Our target was a GNAT family acetyltransferase from Simiduia, with this sequence: MALFINEPTHFNAFSALNYAWISQFFEVEASDRKALDNPGDIVKAGGHIITQSDGQTVVGCCALLCNGERSFELAKMAVRQSHQGRGLANVLMQAAIGLAREQGALSIDLLTNSRLVPAVTLYRKFGFAELPAGCHPDYARCDLVMRLNLD

The starting design was a 94-residue minibinder: SLKEKIKKYLEVAIKLIEEKKMGYRSVVFKLVDIMMEEYPDLSFEALKYLAKQVSKKLYKAYKAAGVDLESSKVKDKKARERIIKRLRKFIKEQ

Backbone model:
């Protein structure tokens, strides 16, 4: 399997994987559509789209959203259902953290839901801890904010 | 006191909006950083409660100004002025 950063031929797959994942557990929200309908805008804003392929098929992805100087938000992590349970989320997490460090970031934040127990367990494994901040009320599927400090 | 802390952090928020044009989430996260640095001995629950009280007022101000709560910046000067005006009103009410 190979990792790619900002590969434009993967952007449709990035969006499709995330729409499928969100629809499985939640309702797609306006903020999701903004990001997923125009994934190239993530890169234009200084962010990064990370994809993992098995041959020519994109099987996993995530994004680093640029939210300010020296900080990224890790978002839109999805693994194709046929490839779940094989540690691909660990590989994507390691790649995202490594890229954020290379870019000089001091922290990575993420917005998630506490009922996604496997995801939250993964984030804690990598050293993310709950931030004493809330999601804004218009983001219904978010109830937990976590941070990894990179110093 | 809690009221004095809320007033202080709303004043910090105004400076962040004026000087750096910061969006809602950017201000909230920056204020949390400052809170944790200034009060390292507060319990997590006390920090979370303080952050919640401040972020509720920020939410109301940004929402009323009609800006995208997900944007990292508020580029429209008139929108920033509306946010700041509402935050100053909240400070007076403390």
């Amino acid at each position: 399997m190979a990792l790619f950063i900002n590969e434009p031929t993967h952007f449709n797959a990035f969006s499709a994987l995330n729409y499928a994942w969100i629809s499985q557990f939640f309702e797609v929200e306006a903020s999701d559509r903004k990001a997923l309908d125009n994934p190239g805008d993530i890169v234009k804003a200084g962010g990064h789209i990370i994809t993992q392929s098995d041959g020519q098929t994109v099987v996993g992805c995530c994004a680093l959203l640029c939210n300010g100087e020296r900080s990224f938000e890790l978002a839109k992590m999805a693994v194709r259902q046929s490839h779940q349970g094989r540690g691909l989320a660990n590989v994507l997490m390691q790649a995202a953290i490594g890229l954020a460090r290379e870019q000089g970031a001091l922290s990575i934040d993420l917005l998630t839901n506490s009922r996604l127990v496997p995801a939250v367990t993964l984030y804690r494994k990598f050293g993310f801890a709950e931030l004493p901040a809330g999601c804004h009320p218009d983001y219904a599927r978010c109830d937990l904010v976590m941070r990894l400090n990179l110093d | 006191s809690l009221k004095e802390k809320i007033k202080k952090y709303l004043e910090v928020a105004i400076k962040l909006i004026e000087e750096k044009k910061m969006g809602y989430r950017s201000v909230v996260f920056k204020l949390v950083d400052i809170m944790m640095e200034e009060y390292p001995d507060l319990s997590f629950e006390a920090l979370k409660y303080l952050a919640k009280q401040v972020s509720k007022k920020l939410y109301k101000a940004y929402k009323a100004a009609g800006v995208d709560l997900e944007s990292s910046k508020v580029k429209d000067k008139k929108a920033r002025e509306r946010i700041i005006k509402r935050l100053r009103k909240f400070i007076k009410e403390q």

Every structure and every verdict on binding here came from computation rather than measurement.

The first variant was F44->E + K60->E, both in the binder's third helix. F44 lay against the target's loop residues E130, L131 and P132, while K60 had no lasting contact. In this variant, the bond with the target was predicted to be weaker than in the starting design, which remained our baseline, the best design so far. Neither glutamate engaged the target. Losing the ring's packing was the likelier cause, though the mutations were not separated.

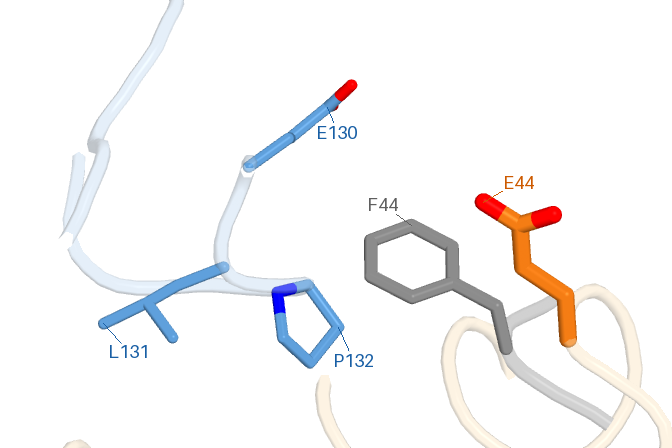
F44->E beside target E130, L131 and P132, with the old side chain in gray, the new one in orange and the target's residues in blue. Dashes in these pictures mark polar contacts in a single prediction; only those that persist from model to model count as bonds in the text.

Next came R25->N, in the binder's second helix. The arginine formed a salt bridge with target E73 and leaned on L111. In the R25->N variant, the binder's modelled hold on the target was stronger, and this became the baseline. The asparagine only grazed target L111 and H136, while binder M22 picked up a contact with target E69. Why would giving up a salt bridge help? Perhaps fitting a long, charged side chain here cost more than the pairing repaid.

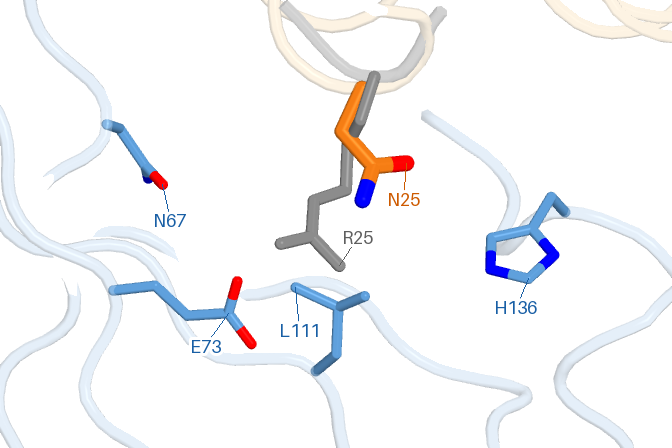
R25->N among target N67, E73, L111 and H136.

That brought us to L47->I + S72->I. Binder L47, in the third helix, rested on target P132, and binder S72, in a loop, touched target N67. With this pair, the binder was expected to bind more tightly, so both mutations were carried forward. I47 kept the proline contact, and I72 spread along the target strand at L65, C66 and N67. Either the broader packing or a subtly better fit at the proline could have been responsible.

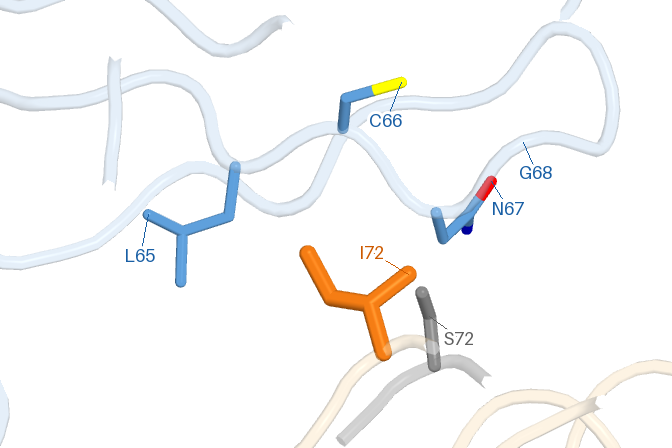
S72->I alongside target L65, C66, N67 and G68.

Now consider D33->Y + E70->D. In the binder's second helix, D33 paired with target R147. In its loop, E70 touched target S31 and hydrogen-bonded to H136, while sitting near the like charge of target E73. In this variant, the computed bond with the target was far weaker than in the baseline. Y33 found no steady partner, and D70 kept H136 but let go of S31. The binder also shifted, parting its F29 from target D109 and its K48 from target E130. The broken salt bridges plausibly mattered, but neither mutation could be blamed alone.

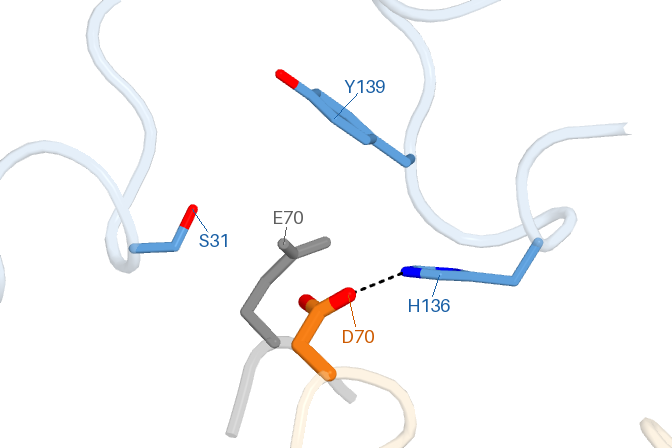
E70->D near target S31, H136 and Y139.

Then we had S26->A + I72->S + A79->S. Binder S26, in the second helix, brushed target N67, I72 covered the target's L65 to N67 strand, and A79, in the fourth helix, made no regular contact. The binder's predicted hold on the target was essentially unchanged, and the baseline stood. Of the new residues only S72 touched the target, at N67. This suggested that the isoleucine's wider reach was dispensable, unless the other mutations made up for it.

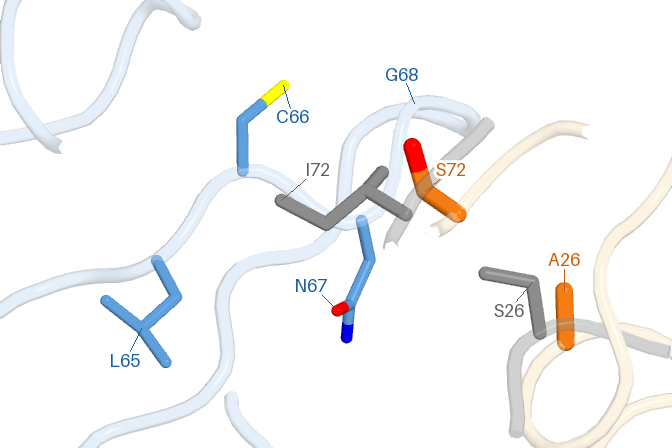
I72->S and S26->A with target L65, C66, N67 and G68.

The mutation A51->H replaced a small residue in the binder's third helix that only just reached target P132. With A51->H, the binder was expected to bind less tightly. The histidine did pack against target A133 and hydrogen-bond to the backbone of G134. But binder F29 lost target A133, and binder L69 lost target H136 and D138. In this setting, the new contacts apparently did not pay for those displaced.

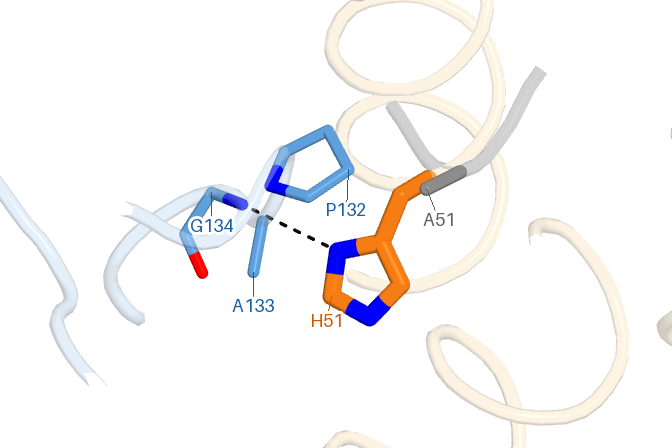
A51->H next to target P132, A133 and G134.

Take F29->L + F44->Y + Y59->F next. Binder F29, in the second helix, nestled among target D109, L111, L131, A133 and V145. In the third helix, F44 covered target E130 to P132, and Y59 lay on target P137 and D138, hydrogen-bonding to the latter. Here the bond with the target was predicted to be much weaker than in the baseline. L29 retained only D109, Y44 hydrogen-bonded to the L131 backbone but left E130, and F59 moved to target H136 and Y139. The salt bridges from binder K48 to target E130 and binder D68 to target K34 also went. Leucine's poorer coverage was one suspect among several.

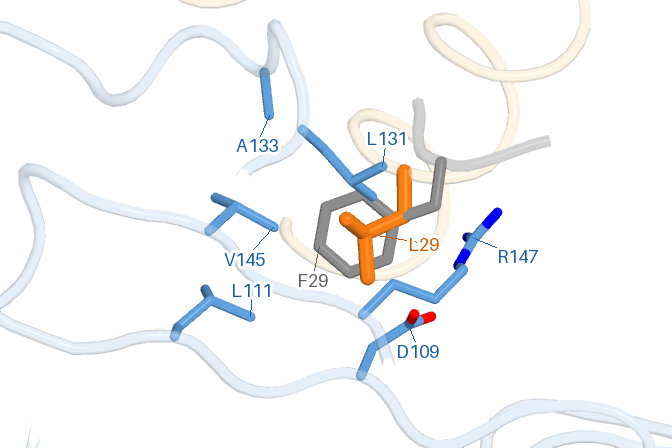
F29->L amid target D109, L111, L131, A133, V145 and R147.

The following variant was K48->L. This lysine, in the binder's third helix, paired with target E130 and rested against P132. In the K48->L variant, the binder's computed hold on the target was far weaker. No reliable bound arrangement emerged, so there were no new contacts to inspect. Leucine can mimic lysine's greasy stem but not its charged tip, which pointed to the salt bridge as the important part.

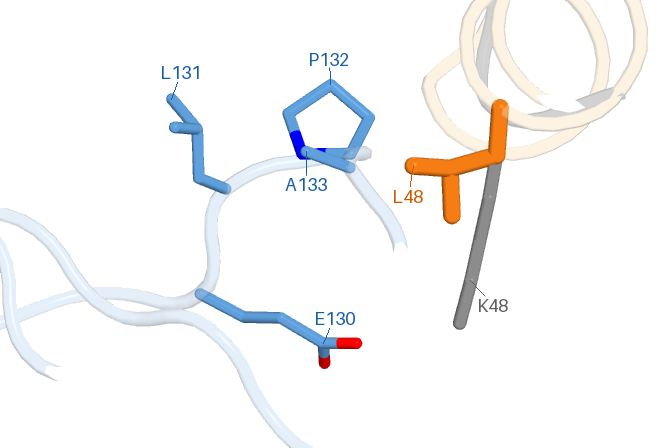
K48->L, laid onto the earlier design's pose, with target E130, L131, P132 and A133.

After that came M22->R + Y59->R. Binder M22, in a loop, lightly touched target E69, while Y59 sat on target P137 and D138. With these arginines, the binder was expected to bind far less tightly. It could not be placed on the target with any certainty. You might have pictured an arginine pairing with D138, but perhaps the ring mattered more, and the mutation at position 22 may also have contributed.

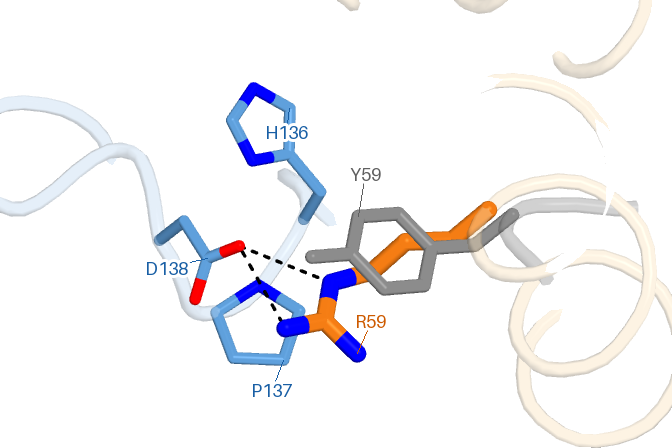
Y59->R with target H136, P137 and D138.

Let's turn to N25->M + K73->H. Binder N25 skimmed target L111 and H136, and the binder's loop residue K73 skimmed target N67 and E69. In this variant, the modelled bond with the target was about as strong as in the baseline, which was kept. M25 packed against target C135 and H136, and H73 made no steady contact. Elsewhere, binder E70 gained a hydrogen bond to target S31, while binder F29 lost target L111 and binder L69 lost target D138. Gains and losses may have cancelled.

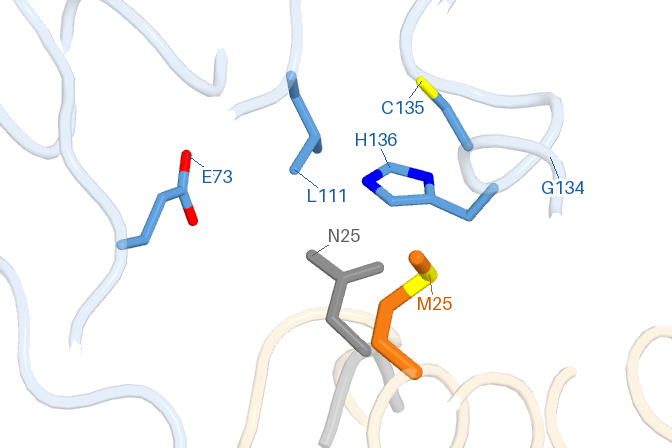
N25->M among target E73, L111, G134, C135 and H136.

With F44->H, we returned to the binder ring that covered target E130, L131 and P132. In this variant, the binder's hold on the target was predicted to be weaker. Histidine kept only the P132 contact. Because this mutation came alone, it told us about position 44 directly: a smaller, more polar ring seemed a poorer match for that stretch of loop.

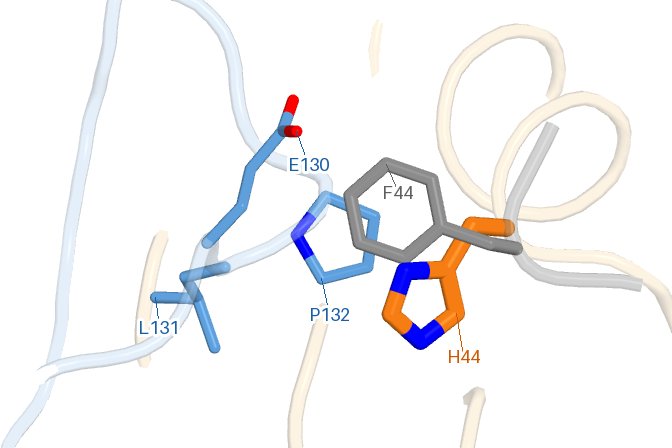
F44->H beside target E130, L131 and P132.

The same position changed in F44->M + D68->K + E70->F. Besides F44's contacts with the target loop, binder D68 had a salt bridge to target K34, and binder E70 engaged target S31 and H136. With these mutations, the binder was expected to bind much less tightly. M44 reached only P132, K68 had no partner, and F70 settled on target A30, S31 and K34. Thinner packing, a reversed charge and the lost hydrogen bond to H136 could each have played a part.

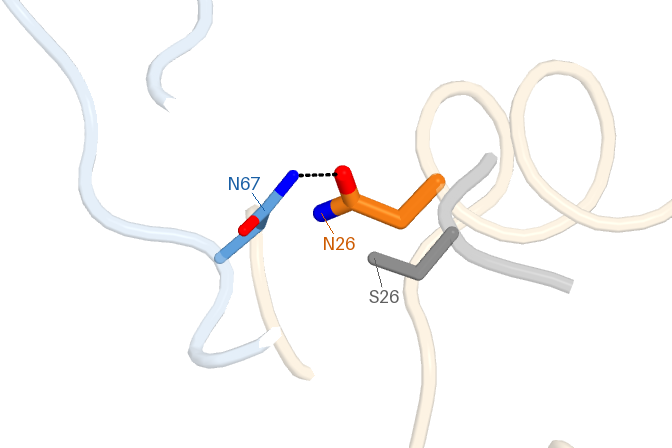
S26->N next to target N67.



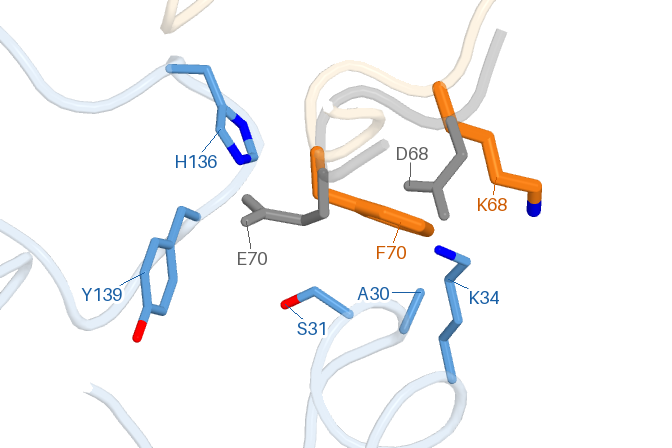
E70->F and D68->K with target A30, S31, K34, H136 and Y139.

One variant belonged just before that triple mutation, and was made from the same baseline: S26->N + K63->Y. Binder S26 brushed target N67, and binder K63, in the third helix, paired with target D138. In this variant, the computed bond with the target was weaker than in the baseline. N26 made fuller contact with N67, but Y63 had no steady partner. The lost salt bridge probably outweighed the added packing, though neither mutation was tested alone.

The triple mutation was followed by Y24->F + A51->H + K57->L. Binder Y24, in the second helix, leaned on target H136. In the third helix, A51 grazed target P132 and K57 had no lasting contact. In this variant, the binder's predicted hold on the target was stronger, and it became the baseline. The binder shifted, with F24 meeting target Y139, H51 again engaging target A133 and the G134 backbone, and L57 staying out of contact. Binder N25 now hydrogen-bonded to target E73, which F29 also reached, although Y59 gave up target P137. Since A51->H alone had been unfavorable, the gain needed one or both of its companions, perhaps to allow the new seating.

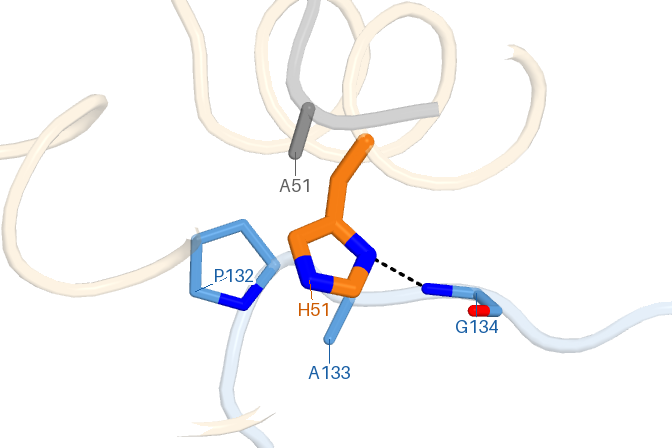
A51->H with target P132, A133 and G134.

From there came F29->K. This binder phenylalanine now lay across the target's strands, touching N67, E73, D109, L110, L111 and V145. With F29->K, the binder was expected to bind far less tightly. The prediction offered no trustworthy placement. Despite the acidic target residues nearby, the site seemed to call for a broad hydrophobic ring rather than a positive charge.

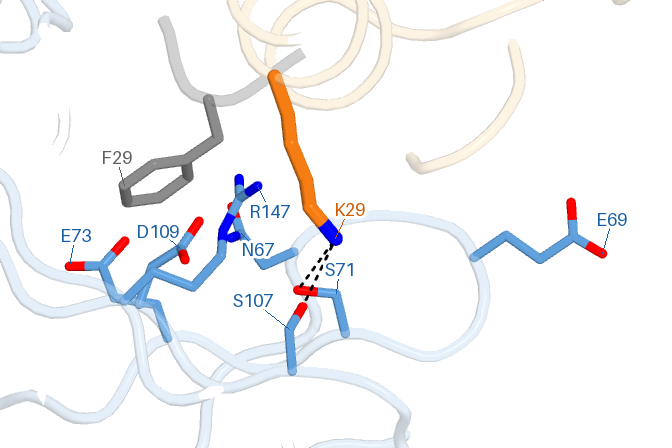
F29->K with target residues including N67, E73, D109 and R147.

Now take S55->F, in the binder's third helix, where the serine hydrogen-bonded to the backbone of target G134. In the S55->F variant, the modelled bond with the target was far weaker than in the baseline. The ring packed along target G134 to P137, and the binder moved. Its Y59 regained target P137, but F24 lost target Y139, and N25 lost target E73 and L111. The extra bulk probably levered the binder out of position, besides removing a hydrogen bond.

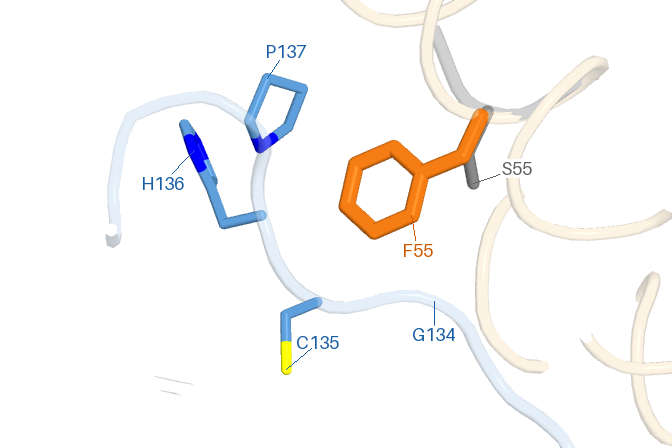
S55->F, with the old binder laid onto the new pose, beside target G134, C135, H136 and P137.

The best design overall, predicted to bind far better than the start, carried Y24->F + R25->N + L47->I + A51->H + K57->L + S72->I: SLKEKIKKYLEVAIKLIEEKKMGFNSVVFKLVDIMMEEYPDLSFEAIKYLHKQVSKLLYKAYKAAGVDLESIKVKDKKARERIIKRLRKFIKEQ

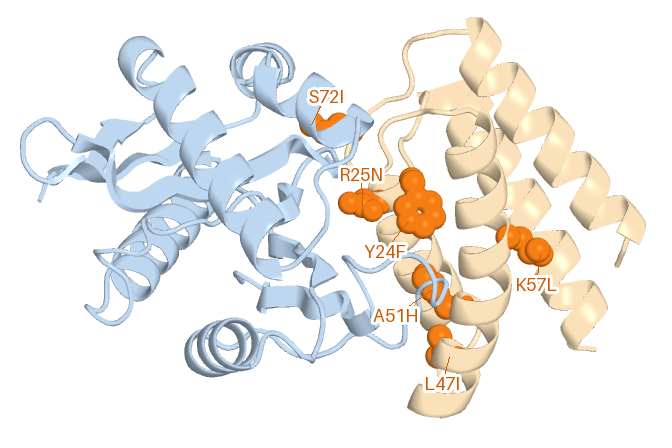
The whole final complex, with the target in pale blue, the binder in pale orange and the side chains that differ from the start as orange spheres.

So what did this target want from a binder? The clearest predictions favored phenylalanine at binder position 29, across the target's strands, and at 44, on its E130 to P132 loop. They also favored lysine at 48, opposite target E130, and a small hydrogen-bonding serine at 55, against the target's G134 backbone.

Less directly, since these positions changed only in combinations, they favored keeping binder Y59 on the target loop around D138, binder D33 opposite target R147, and the binder's charges at 63, 68 and 70. Binder position 25 did better with neutral asparagine than with arginine, and appeared to tolerate methionine. Histidine at 51 was favored only in the company of F24 and L57.

The predictions argued against putting charged or smaller side chains in place of the anchoring phenylalanines, removing the charge at 48, or crowding position 55. They also gave reason to distrust a new contact until you had seen what it displaced.